Engineer: The target is small ribosomal subunit protein bS16 from Halanaerobiales: MAVKIRLKRMGSKRNASYRLIVSDSRRAPQGYFVEELGYYDPTTEPETYQVDEEKALKWLNNGAKPSDTVKTLLKKAGVMAKYHGNK

The starting binder is a nanobody, numbered sequentially along its chain: QVQLVESGGGSVQAGGSLRLSCAASGSISSIFLMAWFRQAPGKGREGVAVIGGATLYADAVKGRFTISQDNAKNTLYLQMNSLKPEDTAMYYCAAQERGRTLVISAKEEFYDYWGQGTQVTVSS

Predicted starting complex, target first:
């Protein structure tokens, strides 16, 4: 299973922000991603997260694997609870 | 069409505790997040704590403040312990309407409804 949900760093080292993306390593050699699900800004205090709930649930239900960091963000947004509550 | 009314502010000495309450009424089923903000004299309004699928706290209050809610009473709380003079501010309750994109943030621009505020004064 090669479909993953991960953070992709944008901007410079000192002004980084992140896009939540869906990638498929079987089809996406470099820089390619299937869909953007959201945005993470660690420079705010507290940090800011944005997640498209419908898109995130769609990919989770299709078997996409979130990274540990993405899973944490999705838990904070309530998406993981909704995904698991549908059983 | 959400109304928020804060209460529980007052004056305390440093090291003391206060519990703020925020009563929510109206179309509250549409709310995704609730939060406490504060504004000290001469400063911008800053996020203190956010509650939704999880809780977030500003570094300045971690370990001292606890955000919670009682859904049966439609009430948001902020338990403030070990208060310091720099905690002196007007404290506001705020709520964010649920949208297609879920935004978890303590930036005031993402909040749709606001209470009138309750003053907290911490003397040394």
């Amino acid at each position: 299973m090669a479909v993953k949900i991960r953070l992709k760093r944008m901007g410079s080292k000192r002004n980084a922000s992140y896009r939540l993306i869906v990638s498929d390593s079987r089809r996406a050699p470099q820089g390619y991603f299937v869909e953007e699900l959201g945005y993470y800004d660690p420079t705010t205090e507290p940090e800011t997260y944005q997640v498209d709930e419908e898109k995130a649930l769609k990919w989770l239900n299709n078997g996409a694997k979130p990274s540990d960091t993405v899973k944490t963000l999705l838990k904070k947004a309530g998406v993981m609870a909704k995904y698991h509550g549908n059983k | 069409q959400v109304q928020l009314v804060e209460s529980g502010g007052g004056s305390v000495q440093a090291g003391g505790s206060l519990r703020l309450s925020c009563a929510a009424s109206g179309s509250i089923s549409s709310i995704f997040l609730m939060a406490w903000f504060r504004q000290a004299p001469g400063k911008g309004r800053e996020g203190v704590a956010v509650i939704g699928g999880a809780t977030l706290y500003a570094d300045a209050v971690k370990g001292r403040f606890t955000i919670s809610q009682d859904n049966a009473k439609n009430t948001l709380y902020l338990q403030m312990n070990s208060l310091k003079p720099e905690d002196t501010a007007m404290y506001y309750c705020a709520a964010q309407e649920r949208g297609r994109t879920l935004v978890i943030s303590a930036k005031e621009e993402f909040y749709d409804y606001w209470g009138q505020g309750t003053q907290v004064t911490v003397s040394s």

Where do they meet?

Analyst: The binder's CDR3 runs along the target strand from Thr48 to Asp52, forming backbone hydrogen bonds there and salt bridges to nearby Glu53 and Glu54. CDR2 meets the target's loop residues Glu45 and Pro46 and its helical Lys76. All structures and outcomes here are computed predictions, unverified by experiment.

Engineer: Leu56 in CDR2 rests against target Pro46 and Lys76. Can you tell me whether Leu56Lys damages the interface?

Analyst: Yes, predicted binding suffers greatly. No reliable pose emerges, perhaps because a greasy contact gives way to a positive charge beside target Lys76.

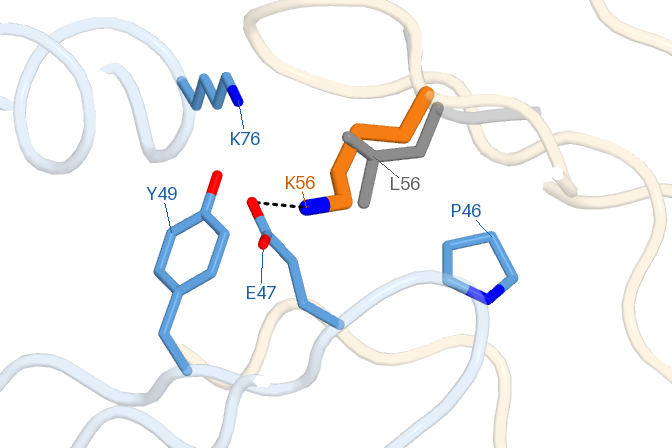
Leu56Lys is shown with the old side chain gray, the new one orange, and target Pro46, Glu47, Tyr49 and Lys76 blue. In every panel, a dashed line is a polar contact in that particular model; the text counts only contacts that most of the models share.

Engineer: Leu102 in CDR3 pairs its backbone with target Val51 and touches Glu53. Does Leu102Val lose affinity?

Analyst: Yes, much of the predicted affinity is lost, and the binder's placement becomes uncertain. The shorter, beta-branched valine may lack leucine's reach.

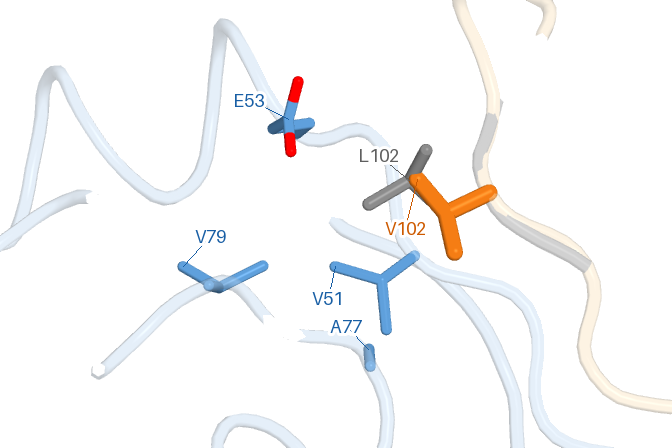
Leu102Val is shown with target Val51, Glu53, Ala77 and Val79.

Engineer: Arg98 in CDR3 forms a salt bridge with target Glu53, near the like-charged Lys82. Does Arg98Phe bind more tightly than the parent sequence?

Analyst: No, modelled binding is far weaker, with no dependable pose. Losing the salt bridge is a plausible cause.

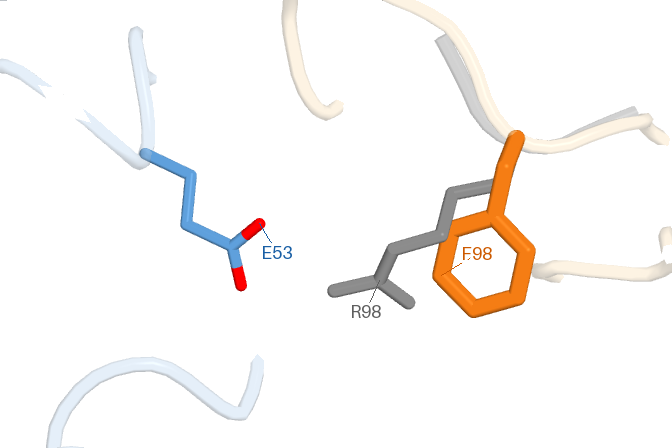
Arg98Phe is overlaid on the earlier pose beside target Glu53.

Engineer: Ser105 in CDR3 sits against target Thr48 and hydrogen-bonds to it. How would you describe the impact of Ser105Phe?

Analyst: Negative, most likely. The binder docks differently, with Phe105 pairing its backbone with target Val51 and touching Asp52. The ring may be too bulky for the original arrangement.

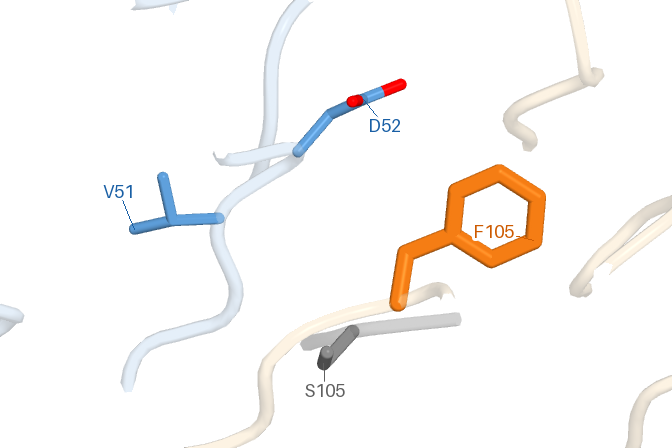
Ser105Phe is shown by target Val51 and Asp52, with the old binder overlaid on the new pose.

Engineer: Thr101 in CDR3 contacts target Gln50. Does Thr101Ile leave binding intact?

Analyst: Yes, and it improves predicted binding, so this design becomes the parent sequence. Ile101 lies against target Asp52. It keeps the beta branch that suits an extended backbone, and its added nonpolar surface probably covers the strand better.

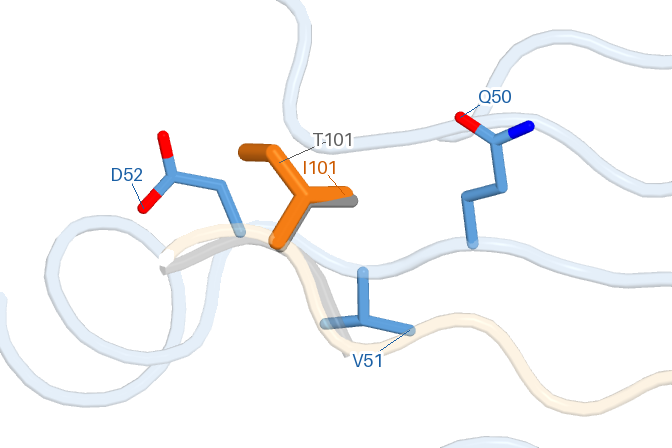
Thr101Ile is shown with target Gln50, Val51 and Asp52.

Engineer: Ala58 in CDR2 grazes target Glu45 and Pro46. Ile104 in CDR3 pairs its backbone with target Tyr49 and nestles against Tyr49 and Ala77. True or false: Ala58Thr with Ile104Val would outperform the parent sequence.

Analyst: True, it is predicted to, and both mutations carry forward. Both positions keep their contacts, while binder Arg100 gains one with target Asp52. This design alone cannot show which mutation helps.

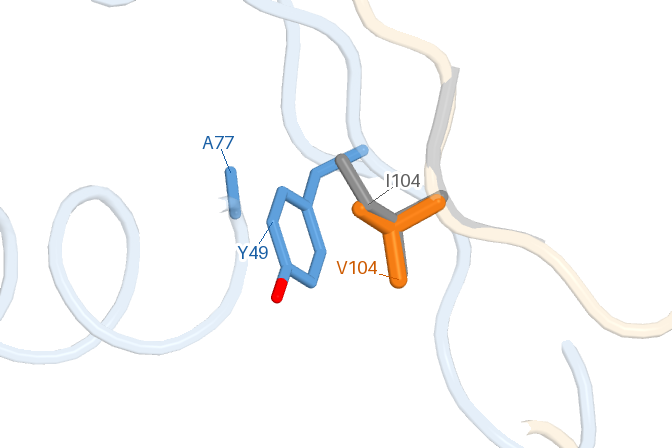
Ile104Val is shown with target Tyr49 and Ala77.

Engineer: Binder Arg98 still pairs with target Glu53. Does Arg98Asp damage the interface?

Analyst: Yes, binding likely suffers badly. Asp98 bridges to target Lys82, and binder Arg100 gains contact with target Glu54. However, a negative charge now faces target Glu53, and that repulsion probably outweighs the gains.

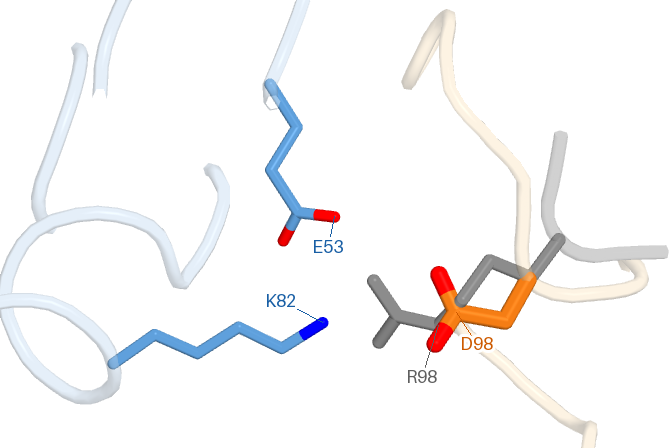
Arg98Asp is shown with target Glu53 and Lys82.

Engineer: Arg98Lys with Val103Gly alters that same bridge and the CDR3 valine lying on target Gln50. Does this design lose affinity?

Analyst: Yes, computed affinity falls sharply, and no trustworthy pose remains. Lysine keeps the charge with less reach, while glycine removes packing and may loosen the loop. Either could be responsible.

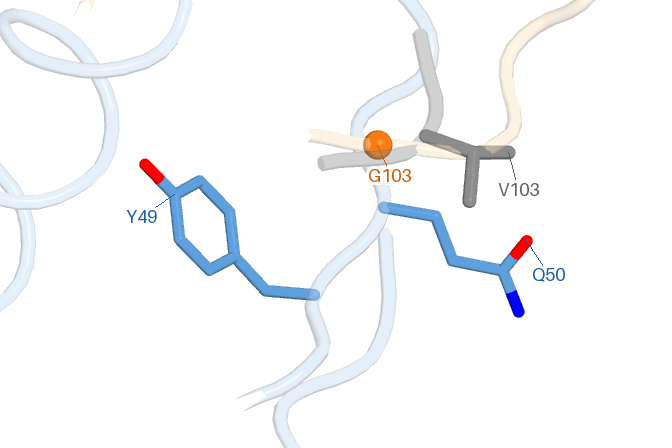
Val103Gly is overlaid on the earlier pose beside target Tyr49 and Gln50.

Engineer: Val103Trp enlarges that binder residue over target Gln50. Does it bind more tightly than the parent sequence?

Analyst: No, predicted binding is much weaker. Trp103 touches target Thr48 and Gln50, and binder Leu56 gains contact with target Lys76, but binder Arg100 loses a backbone hydrogen bond to target Glu53. The large ring may displace CDR3.

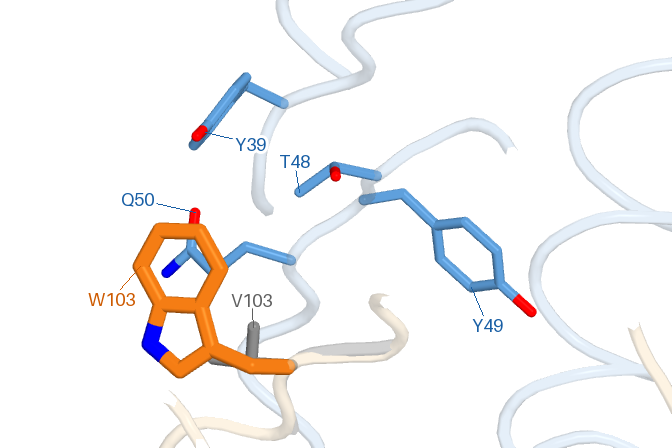
Val103Trp is shown with target Tyr39, Thr48, Tyr49 and Gln50.

Engineer: Binder Arg98 bridges to target Glu53, while binder Lys107 only brushes target Thr44 and Thr48. What is the impact of Arg98Ile with Lys107Arg?

Analyst: Negative, most likely. Ile98 finds no lasting contact and Arg107 stays peripheral. Binder Thr58 gains contact with target Glu45, while binder Arg100 stops packing against target Asp52. The missing bridge is the likelier cause, though it is not isolated.

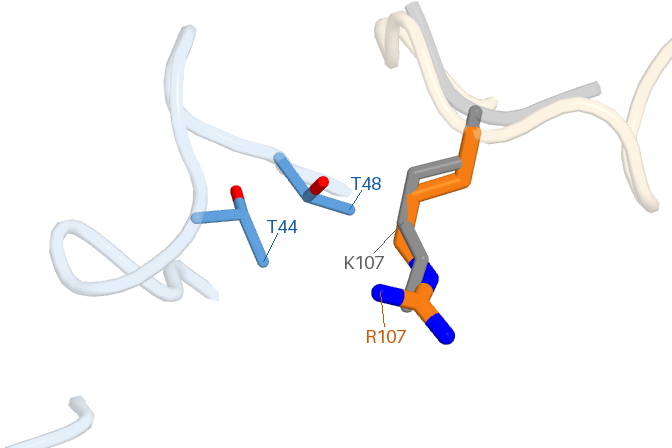
Lys107Arg is shown with target Thr44 and Thr48.

Engineer: Tyr57 in CDR2 scarcely reaches target Glu45 and Pro46. Does Tyr57Val, with Arg98Leu at the bridge to target Glu53, leave binding intact?

Analyst: No, the pair severely impairs modelled binding. Val57 remains marginal, Leu98 has no stable partner, and binder Arg100 loses its packing against target Asp52. The lost bridge again looks important, although Tyr57Val may contribute.

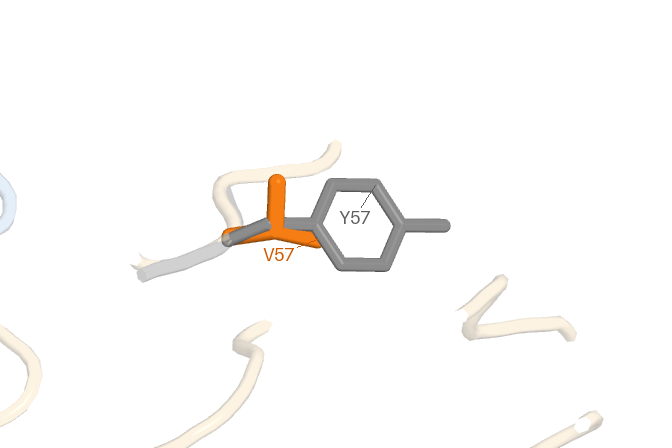
Tyr57Val is shown with no target residue close enough to draw.

Engineer: Gly53 in CDR2 shares a backbone hydrogen bond with target Lys76. True or false: Gly53Ala would outperform the parent sequence.

Analyst: True, by prediction, and this design becomes the parent sequence. Ala53 only skims target Lys75 through Gly78, and binder Arg100 loses its packing against target Asp52, so the contacts do not explain the gain. Alanine might stiffen the loop.

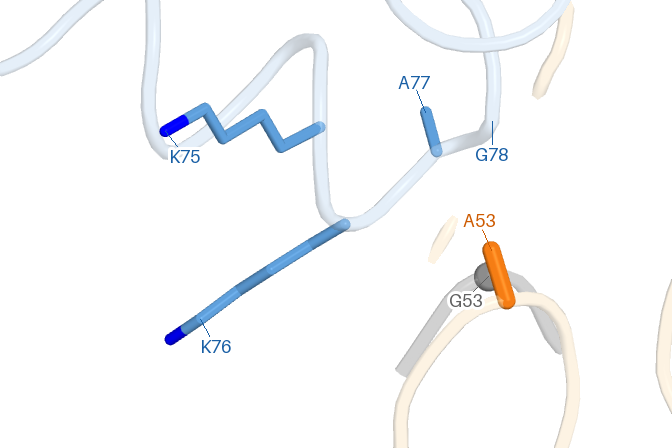
Gly53Ala is shown with target Lys75, Lys76, Ala77 and Gly78.

Engineer: Binder Ser105 touches and hydrogen-bonds to target Thr48. Would Ser105His damage the interface?

Analyst: Yes, binding likely suffers greatly, although His105 keeps both interactions. Binder Phe32 and Leu102 lose packing against target Ala77 and Val51, respectively, and binder Arg100 settles on target Asp52 but nears the positive Lys55. As with phenylalanine, bulk here seems to disturb the wider fit.

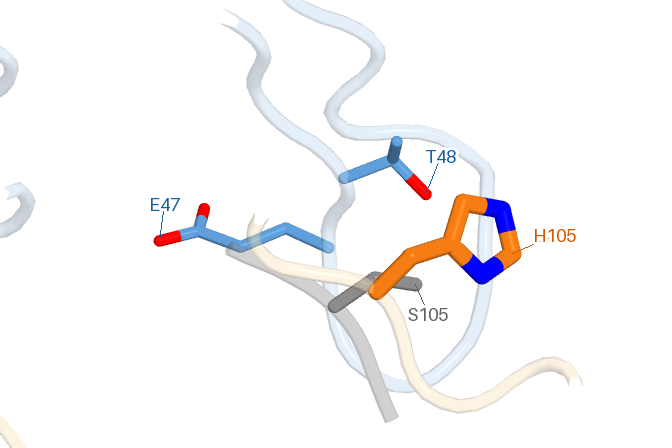
Ser105His is shown with target Glu47 and Thr48.

Engineer: Phe32 in CDR1 leans on target Ala77. Does Phe32Trp lose affinity?

Analyst: Yes, predicted affinity drops. Trp32 keeps that contact, but binder Ile101 and Leu102 lose packing against target Gln50 and Val51, respectively, and binder Arg100 approaches target Lys55. The bigger ring may nudge CDR3 aside.

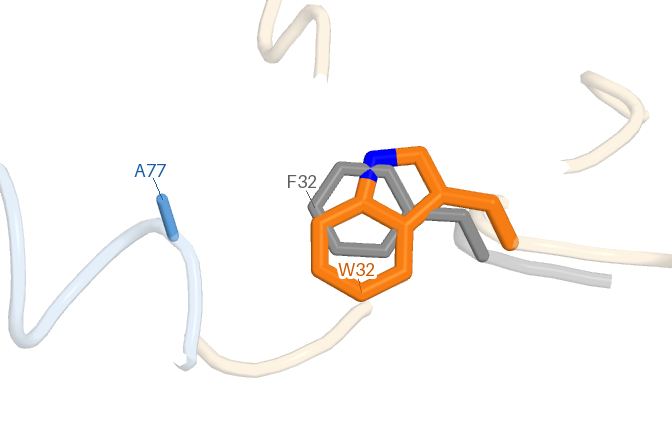
Phe32Trp is shown with target Ala77.

Engineer: Binder Thr58 grazes target Glu45 and Pro46, and Arg100 in CDR3 now forms a salt bridge with target Asp52. Does Thr58Arg with Arg100Ala bind more tightly?

Analyst: No, computed binding is essentially unchanged, so the parent sequence stays. Arg58 lies against target Glu45 and hydrogen-bonds to its backbone, Ala100 makes a backbone bond with target Glu53, and binder Leu102 loses packing against target Val51. Gains and losses may cancel, or this bridge may matter little.

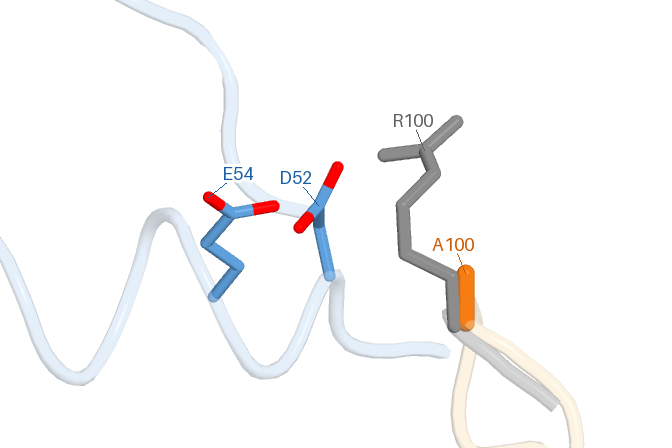
Arg100Ala is shown with target Asp52 and Glu54.

Engineer: Binder Leu102 pairs its backbone with target Val51 and rests against Val51 and Glu53. How would you describe the impact of Leu102His?

Analyst: Strongly negative, most likely. His102 hardly reaches target Tyr49 through Val51, and binder Arg98 loses its bridge to target Glu53. Together with the valine result, this suggests that both leucine's shape and its nonpolar character matter.

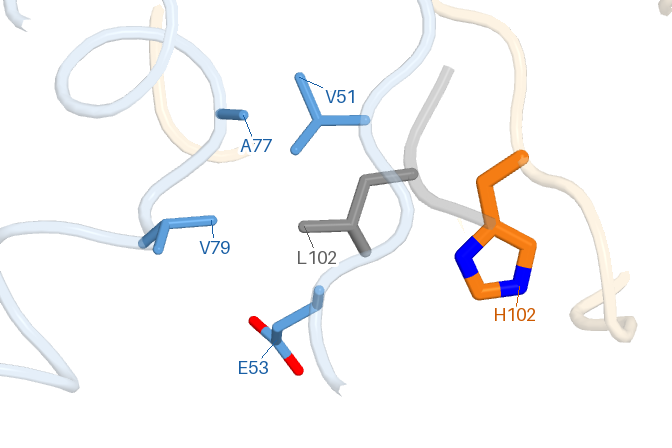
Leu102His is shown with target Val51, Glu53, Ala77 and Val79.

Engineer: Binder Val104 pairs its backbone with target Tyr49 and contacts Tyr49 and Ala77. Does the reversion Val104Ile leave binding intact?

Analyst: Yes, predicted binding is essentially untouched, and Val104 stays. Isoleucine makes the same contacts. This hints that Ala58Thr supplied the earlier joint gain, although the parent sequence has since changed.

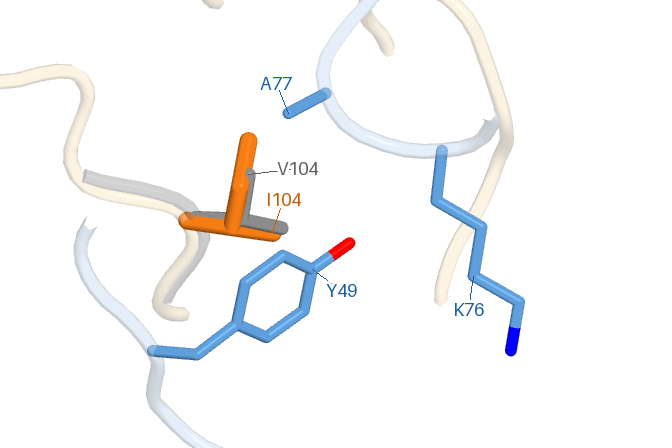
Val104Ile is shown with target Tyr49, Lys76 and Ala77.

Engineer: Which design is best overall?

Analyst: The one carrying Gly53Ala, Ala58Thr, Thr101Ile and Ile104Val, which is predicted to bind far better than the start: QVQLVESGGGSVQAGGSLRLSCAASGSISSIFLMAWFRQAPGKGREGVAVIGAATLYTDAVKGRFTISQDNAKNTLYLQMNSLKPEDTAMYYCAAQERGRILVVSAKEEFYDYWGQGTQVTVSS

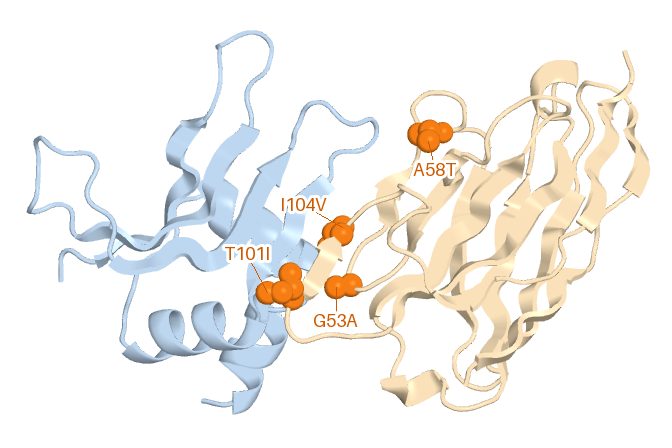
The final complex shows the target in pale blue, the binder in pale orange and the side chains that differ from the start as orange spheres.

Engineer: What does this target want from a binder?

Analyst: The predictions favor a CDR3 whose backbone pairs with target Tyr49 and Val51, with binder Arg98 bridging to target Glu53. Along that binder stretch they prefer aliphatic side chains: isoleucine at 101, leucine at 102, valine at 103, and valine or isoleucine at 104, followed by a small serine at 105. Around it they favor binder Phe32 against target Ala77, binder Leu56 against target Pro46, and in CDR2 alanine at 53 and probably threonine at 58.

In the binder, they argue against replacing Arg98, putting lysine at 56, shortening Leu102 or making it polar, and adding bulk at 32, 103 or 105. A larger side chain can keep its local contacts yet cost others elsewhere in the interface.